# Fitting a nanobody to a DUF2087 domain

The surface this nanobody covers is a hydrophobic patch formed by helices and neighbouring loops, with arginines at its rim and exposed loop backbone along one side. It belongs to the target, a DUF2087 domain-containing protein from a Chloroflexota bacterium.

Target sequence: MQRPKGNDVRRASFDGPPDLAPYFRNGRLETIPAKGERRLAVLRHIARLFVEGRDYAEAEVNQMLQRVYGDHATLRRYLVDAGLMRRERNTYRRD

Starting nanobody (VHH, 122 residues): EVQLVESGGGLVQPGRSLTLSCAASGFPVPIGPMGWYRQAPGKQRELVAAIDLFAIYYADSVKGRFTISRDNAKNSIYLQMNSLRPEDTALYYCALYRDPDADLKDLAPAYWGQGTQVTVSS

Co-folded model of the target and the binder:
């Protein structure tokens, strides 16, 4: 893959609510906000990577979240804690 | 096997709009970056727009006129093309990159559709 960086098409725009843009760079999460409304909004946006009502193995969730943030395990736990994904053993589901 | 199926091309007058669609199937989860390329007669294929996670990229020649979007439930991307010009005439291809890891750079798309023709003529 030739990723769009360092050439004319590399001027990425953020796909999401403008107030969340400062937490992202090149479509990836740079900072998880402190606990509160802003963290929940960021987590809600990230949950959009997963299809509502679809089951995912933990490895599938990790592979997706690894593309988003270096500490994907923390991000996965936050999604579950916020109720944005439901975990049963090693299976995850977005509600 | 991975399949990409484009639709929505056609013959239109300058200044009009078209929407291209591309449905992807036969790939493992998670789906990698996707994009639209075009090839005009006598020219090399060029990237028009791409979407990767929460980042969207456009070629300068289409920025402000074209909009890429993704629907993960349908495994599809779309290209809304507004204010079409004769120089937008080309065969438009949907492309899927293999799910990249952080170690891979400058990879070409791994999969291509057959293309859909867009012709803009006065």
């Amino acid at each position: 893959m030739q990723r769009p960086k360092g050439n004319d098409v590399r001027r990425a725009s953020f796909d999401g609510p403008p107030d969340l843009a400062p937490y992202f760079r090149n479509g990836r999460l740079e900072t998880i906000p402190a606990k509160g409304e802003r963290r929940l909004a960021v987590l809600r946006h990230i949950a959009r990577l997963f299809v509502e009502g679809r089951d995912y193995a933990e490895a599938e969730v990790n592979q997706m979240l690894q593309r988003v943030y270096g500490d994907h395990a923390t991000l996965r736990r936050y999604l579950v804690d916020a109720g944005l994904m439901r975990r049963e053993r090693n299976t995850y589901r977005r509600d | 096997e991975v399949q990409l199926v484009e639709s929505g091309g056609g013959l239109v007058q300058p200044g009009r709009s078209l929407t291209l669609s591309c449905a992807a199937s036969g790939f493992p989860v998670p789906i990698g970056p996707m994009g639209w390329y075009r090839q005009a007669p006598g020219k090399q294929r060029e990237l028009v727009a791409a979407i990767d996670l929460f980042a969207i990229y456009y070629a300068d020649s289409v920025k402000g006129r074209f909009t890429i979007s993704r629907d993960n439930a349908k495994n599809s991307i779309y290209l809304q093309m507004n204010s079409l010009r004769p120089e937008d005439t080309a065969l438009y291809y949907c492309a899927l990159y293999r799910d990249p890891d952080a170690d891979l750079k400058d990879l070409a798309p791994a999969y291509w559709g057959q293309g859909t023709q867009v012709t803009v003529s006065s």

All structures and binding outcomes here are computed predictions, not measurements. Each variant is compared with the template, the best design so far, and its substitutions carry forward only if it becomes the new template. Numbering is sequential along each chain rather than by antibody convention. Target residues are marked as such; all others are the binder's.

## 1. L53D

Q: Leu53, in CDR2, rests against target Arg28, Leu49, Arg67 and Val68. If we introduce L53D, should we expect improvement?

A: No, expect a steep decline. No reliable binding pose emerges, perhaps because burying a charge at this partly hydrophobic spot is costly.

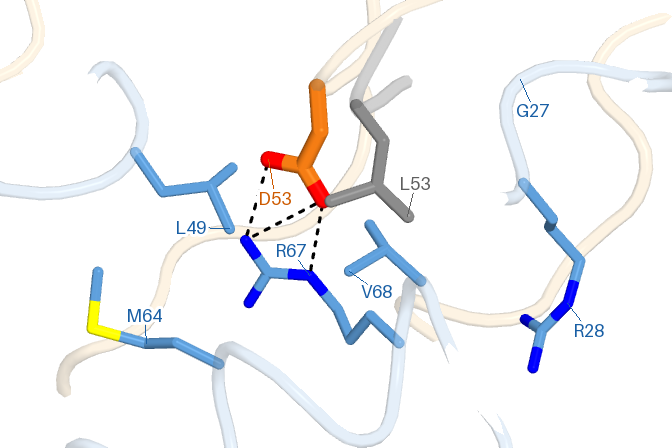
L53D near target Leu49, Arg67 and Val68, with the old side chain gray, the new one orange and target residues blue. In every panel, a dashed line is a polar contact in that particular model; the text follows the consensus of the predictions, so the two can differ.

## 2. L53W and D101I

Q: L53W replaces the same leucine, and D101I a CDR3 aspartate whose backbone hydrogen-bonds to target Arg3. Is this variant at least as good as the template?

A: No, it is predicted to fall short. The binder shifts, Trp53 keeps only target Leu49, and Ile101 meets target Val9. Tryptophan may be too bulky, though either substitution could be responsible.

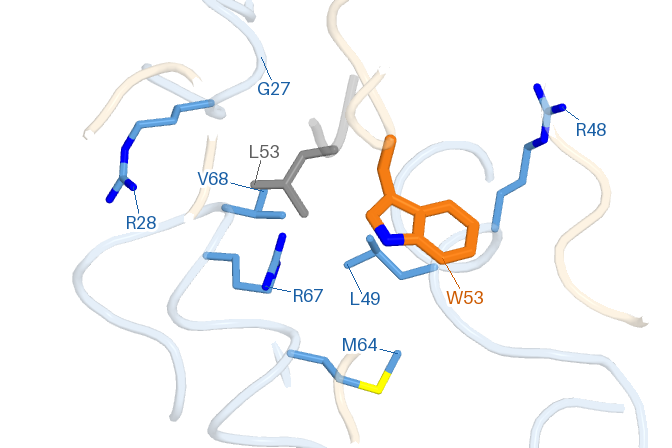
L53W among target Arg28, Leu49 and Arg67.

## 3. L53H and D106N

Q: Leu53 lies against the target's helices, while Asp106 grazes target Met1 and Gln2. Would L53H with D106N compromise the binder's hold?

A: Yes, severely, the model predicts. In a shifted pose, His53 loses target Arg28 and Val68, and Asn106 merely brushes target Gly6. A polar ring probably replaces leucine poorly, but its effect is not isolated.

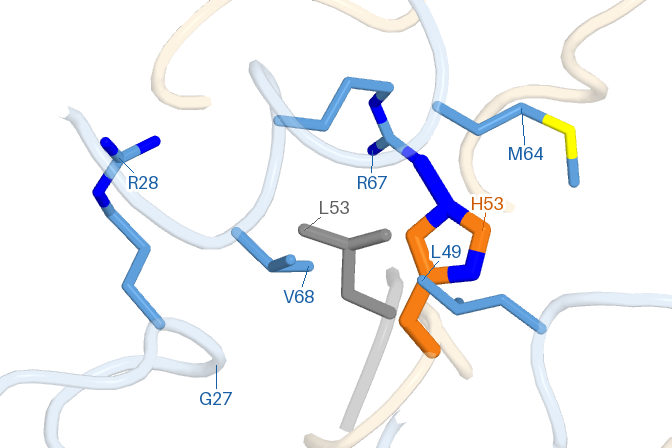
L53H beside target Leu49, Arg67 and Val68.

## 4. I56P and Y57F

Q: Ile56 pairs backbones with target Ser13 and touches target Asp15; Tyr57 leans on target Arg10. Does the I56P, Y57F variant bind more tightly than the template?

A: No, far weaker binding is predicted, with no dependable pose. Proline lacks an amide hydrogen and may disrupt the backbone pairing, though Y57F could contribute.

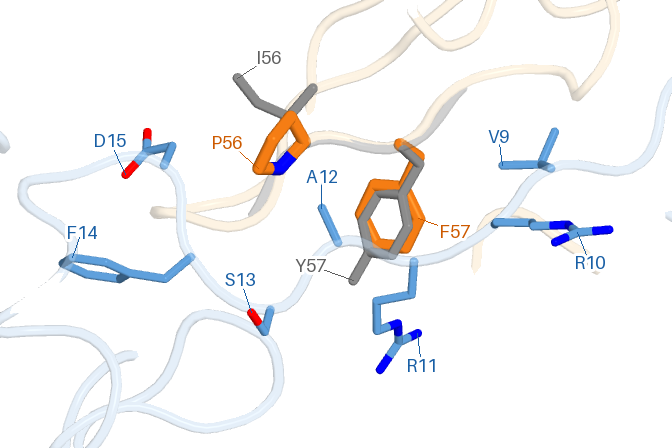
I56P and Y57F along target Val9 to Asp15.

## 5. I56K and P100E

Q: Ile56 adjoins target Ser13 and Asp15, while Pro100 skims target Arg3 and Arg67. What impact do I56K and P100E have on binding?

A: Negligible, by prediction. Lys56 keeps the backbone pairing and adds a salt bridge to target Asp15; Glu100 finds no stable partner. Lost hydrogen bonds to target Arg3 and Arg48 may offset the bridge.

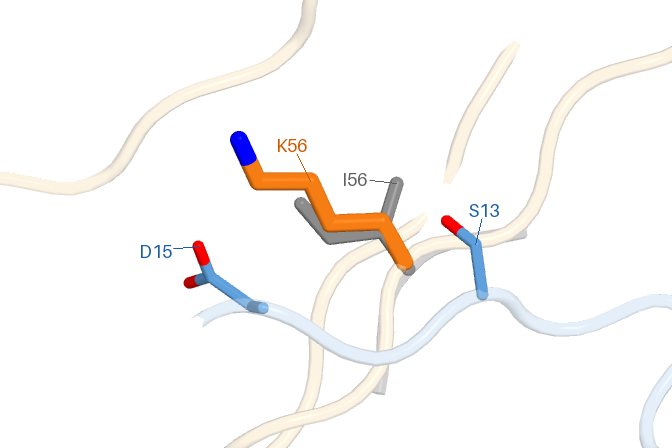
I56K beside target Ser13 and Asp15.

## 6. L53Q

Q: Leu53 spans target Arg28, Leu49, Arg67 and Val68. Does L53Q affect binding?

A: It seems to: predicted binding weakens sharply. Gln53 retains only target Arg67, and hydrogen bonds to target Arg3 and Arg48 disappear. Even an uncharged polar group appears ill-suited here.

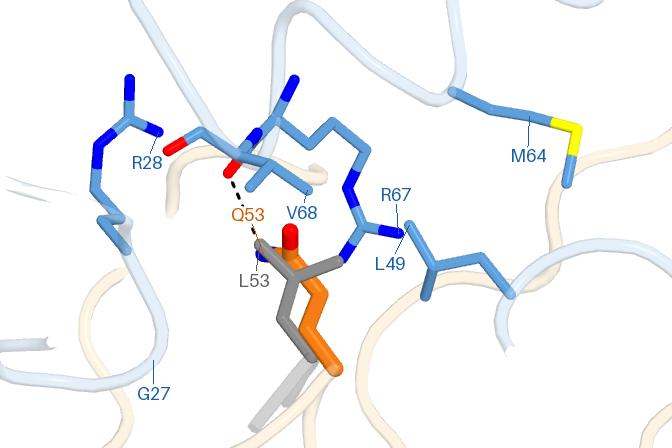
L53Q facing target Leu49, Arg67 and Val68.

## 7. L53F

Q: Leu53's partners include the hydrophobic target residues Leu49 and Val68. Should we expect L53F to improve the binder?

A: No, expect a large decline. Phe53 keeps most partners but loses target Arg28, and the bonds to target Arg3 and Arg48 go again. Shape probably matters as well as hydrophobicity.

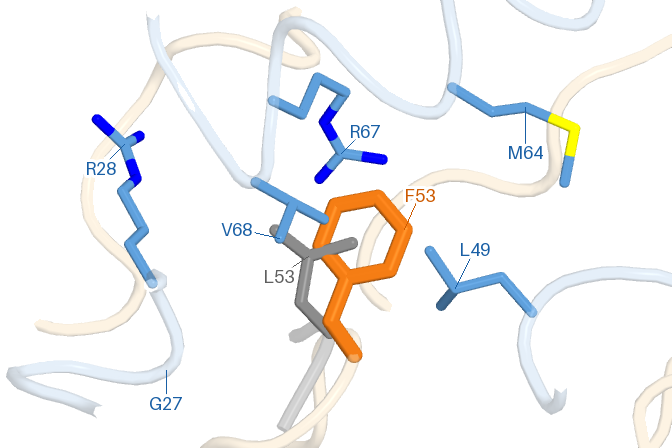
L53F among target Arg28, Leu49 and Val68.

## 8. D52P and D101S

Q: Asp52 forms salt bridges with target Arg28 and Arg67; Asp101's backbone bonds to target Arg3. Does the D52P, D101S variant at least match the template?

A: No, it is expected to do worse. The pose moves, Pro52 makes no lasting contact, and Ser101 only grazes target Asn26 and Arg28. The lost bonds or proline's rigidity could explain it.

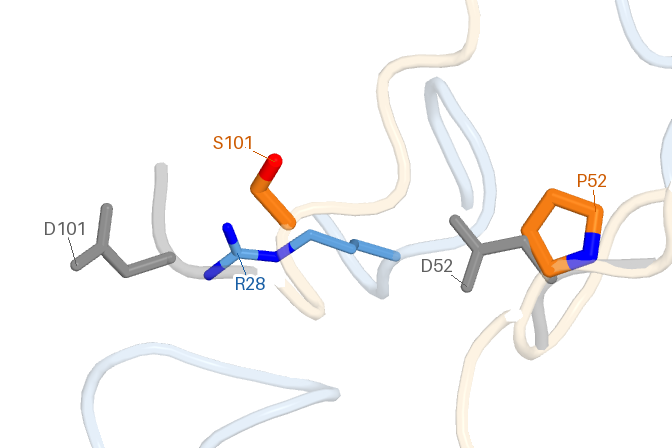
D52P and D101S near target Arg28, with the old binder laid onto the new pose.

## 9. P30V

Q: Pro30, in CDR1, sits on target Gln63 and Met64. Would P30V compromise the hold?

A: Unlikely; the hold is predicted to tighten, and this becomes the template. The binder resettles with Val30 against target Leu49 and Met64. Ile31 also reaches target Met64, and Gly32's backbone bonds to target Arg67. Valine plausibly lets the loop cover the hydrophobic helix surfaces better.

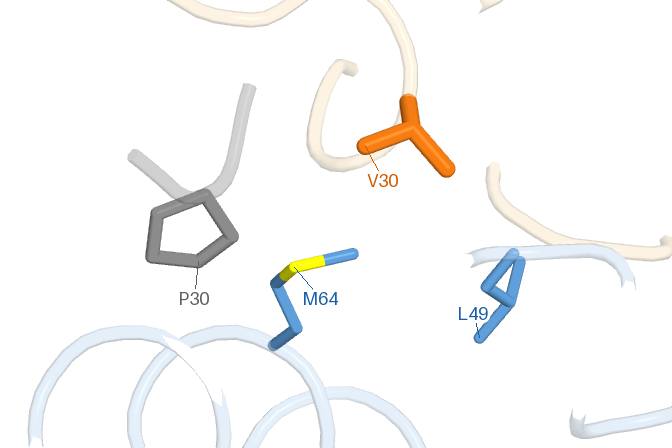
P30V by target Leu49 and Met64, with the old binder laid onto the new pose.

## 10. Y57N

Q: Tyr57 now rests on target Ala12. Does the Y57N variant bind more tightly than the template?

A: No, about as tightly in the model. Asn57 keeps that contact and adds a hydrogen bond to the same residue's backbone, suggesting the ring is dispensable.

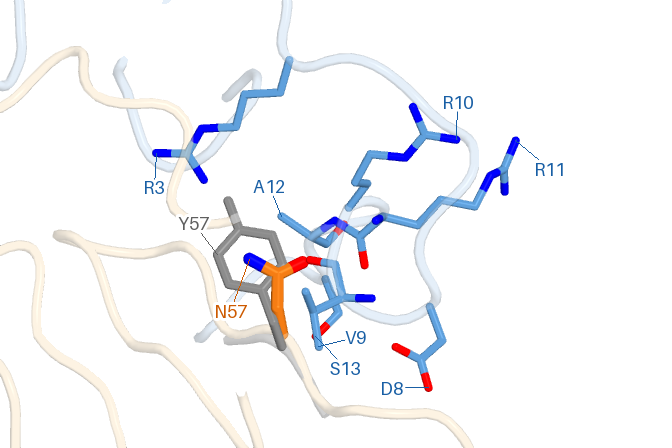
Y57N near target Arg10, Arg11 and Ala12.

## 11. Y57V and P100E

Q: Tyr57 touches target Ala12; Pro100 meets target Arg67 through packing and a backbone hydrogen bond. How would you describe the impact of Y57V with P100E?

A: Expect it to be negligible. Val57 still touches target Ala12. Glu100 disengages, but Asp99 forms a salt bridge with target Arg67, possibly compensating.

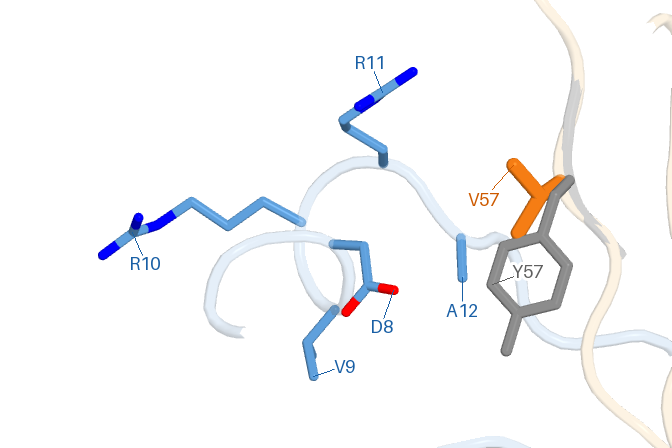
Y57V along target Asp8 to Ala12.

## 12. L53G

Q: In this template, Leu53 contacts target Arg28, Arg67 and Val68. Does L53G affect binding?

A: It seems to: modelled binding weakens greatly. Gly53 scarcely reaches target Arg67, and Phe54 loses its packing and backbone bond with target Gly27. Removing the side chain probably leaves a gap and loosens the loop.

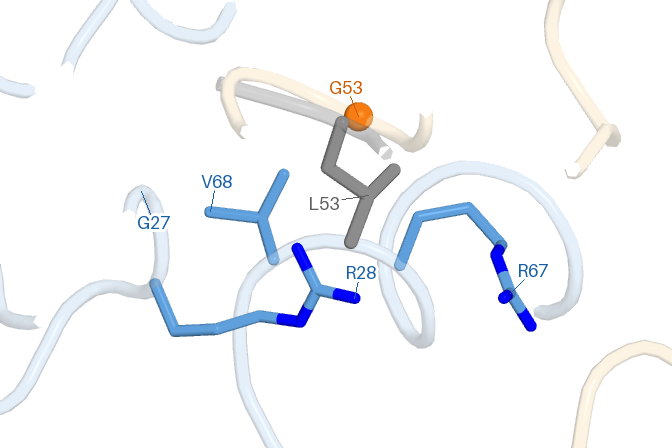
L53G near target Gly27, Arg28, Arg67 and Val68.

## 13. I31L and P109N

Q: Ile31 touches target Met64 and bonds through its backbone to target Arg67; Pro109 has no regular partner. Should we expect improvement from I31L with P109N?

A: Yes, improvement is expected, and both enter the template. Leu31 adds target Gln63, Leu53 regains target Leu49, and Leu47 meets target Val9. Val30 gains a backbone bond to target Arg67 as Gly32 and Pro100 lose theirs. Better packing is a plausible cause, but Asn109, though not in steady contact, could act indirectly.

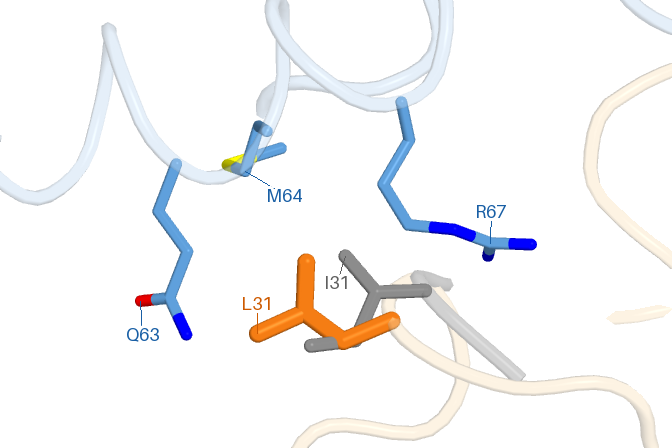
I31L against target Gln63, Met64 and Arg67.

## 14. I56W and A59G

Q: Ile56 bonds to target Ser13 and touches target Asp15; Ala59 brushes target Asp8 and Val9. Does the I56W, A59G variant clear the template's bar?

A: No, it is predicted to fall short. Trp56 keeps the backbone pairing and leans on target Ser13, but another hydrogen bond to that serine goes, and Gly59 loses contact. Tryptophan's bulk or glycine's flexibility may be the cause.

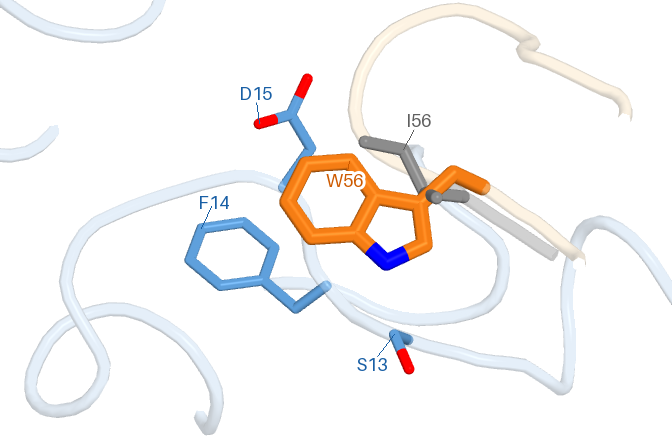
I56W beside target Ser13, Phe14 and Asp15.

## 15. V30F and L104G

Q: Val30 nestles against target Leu49 and Met64, and Leu104 against target Pro4. Would V30F with L104G compromise the hold?

A: Yes, a looser hold is predicted. The binder moves, Phe30 and Leu53 both lose target Leu49, and Gly104 gives up target Pro4. An oversized ring and the missing leucine could each contribute.

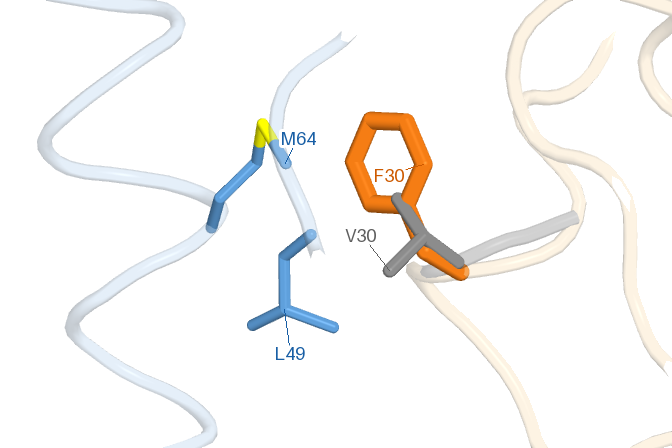
V30F next to target Leu49 and Met64.

## 16. D52R and D103V

Q: Asp52 bridges target Arg28 and Arg67 and touches target Met1; Asp103 skims target Gln2 and Lys5. Does the D52R, D103V variant bind more tightly?

A: No, predicted binding is about equal. The salt bridges vanish, Arg52 only grazes target Gly27, and Val103 has no stable contact. New packing by Leu31 and Phe54 may compensate, but the contacts do not fully explain why charge reversal is tolerated.

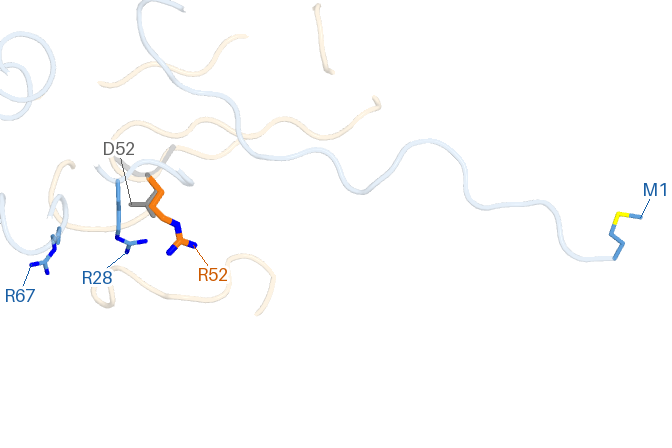
D52R near target Met1, Arg28 and Arg67.

## 17. F54T and K105H

Q: Phe54 sits among target Phe14, Phe24, Gly27, His45, Ile46 and Leu49; Lys105 touches target Lys5 and Gly6. What is the impact of F54T with K105H?

A: Negative, by prediction. Thr54 keeps hydrogen bonds to the target's backbone but loses target His45, Ile46 and Leu49, while His105 bonds to target Asp8. An underfilled pocket is the likely reason, though the substitutions are not separated.

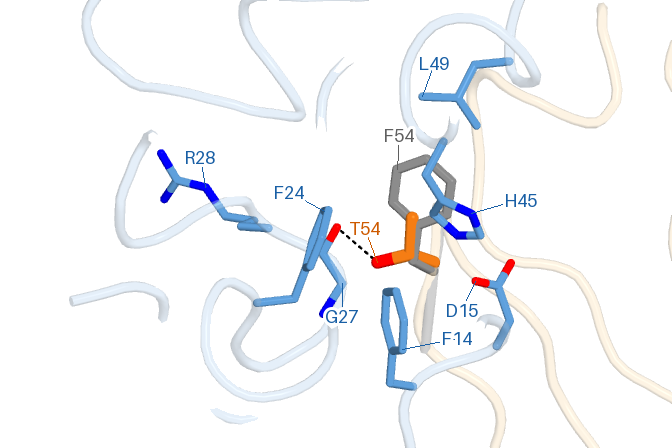
F54T among target Phe14, Phe24, His45 and Leu49.

## 18. P33D and L53D

Q: Pro33 lightly touches target Arg67, while Leu53 contacts target Arg28, Leu49, Arg67 and Val68. Do P33D and L53D affect binding?

A: They seem to: predicted binding drops steeply. Both aspartates form salt bridges with target Arg67, and Asp33 also with target Arg3 and Lys5, but Asp52 loses its bridge to target Arg28. The new pairs probably cannot repay the cost of stripping water from these charges.

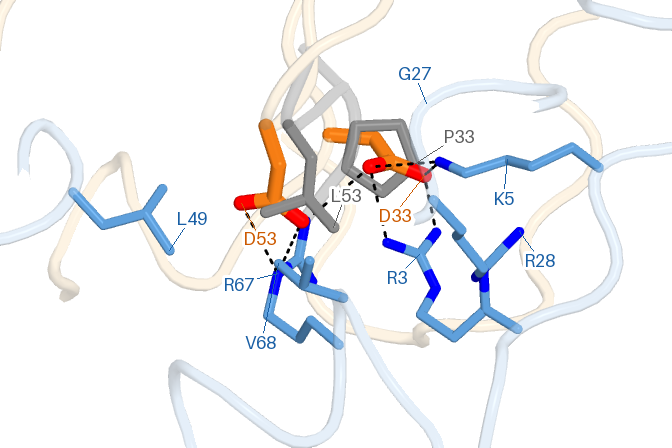
P33D and L53D near target Arg3, Lys5, Leu49 and Arg67.

## 19. P28N and I56L

Q: Pro28, in CDR1, makes no consistent contact; Ile56 lies along target Ser13 and Asp15. If we introduce P28N and I56L, should we expect improvement?

A: Yes, improvement is expected, and both are kept. Asn28 hydrogen-bonds to target Glu60, and Leu56 preserves the backbone pairing and packing, although Leu53 loses target Arg28. The new polar contact may help, but neither substitution can be credited alone.

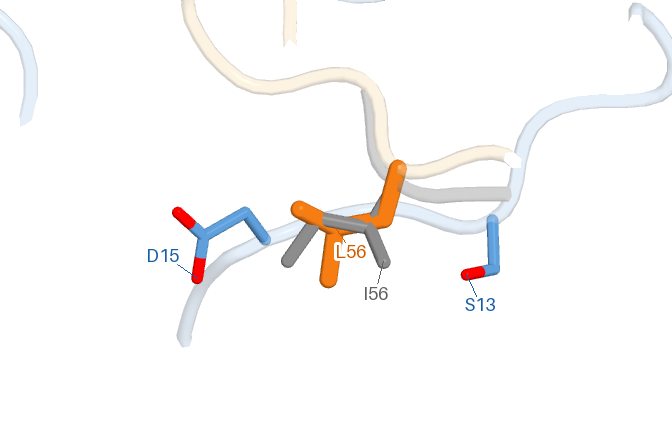
I56L beside target Ser13 and Asp15.

## The best design and what the target wants

Variant 19 is the best overall. It carries P28N, P30V, I31L, I56L and P109N, has a confidently modelled interface, and is predicted to bind far better than the start.

Final sequence: EVQLVESGGGLVQPGRSLTLSCAASGFNVVLGPMGWYRQAPGKQRELVAAIDLFALYYADSVKGRFTISRDNAKNSIYLQMNSLRPEDTALYYCALYRDPDADLKDLANAYWGQGTQVTVSS

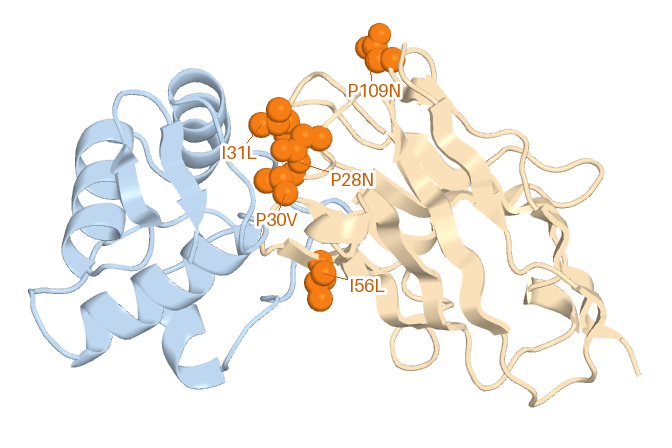
The final complex, target pale blue and binder pale orange, with side chains that differ from the start as orange spheres.

The predictions favor a hydrophobic CDR2 core: leucine at 53 against target Leu49, Arg67 and Val68, and phenylalanine at 54 in the pocket by target Phe14, Phe24 and Ile46. At 56 they favor keeping the backbone paired with target Ser13, as leucine, isoleucine and lysine all do.

In CDR1 they favor modest aliphatic side chains, Val30 and Leu31, over target Met64, with Asn28 reaching target Glu60. Of these, only Val30 is tested alone. Position 57 accepts varied side chains, and Asp52's salt bridges appear replaceable in at least one setting.

Above all, the predictions advise against replacing Leu53 with an acidic, polar or aromatic residue, or with glycine. Paired substitutions also caution against proline at 52 or 56, large rings at 30 or 56, and a small residue at 54. Extra salt bridges are not predicted to make up for a poorly fitted hydrophobic core.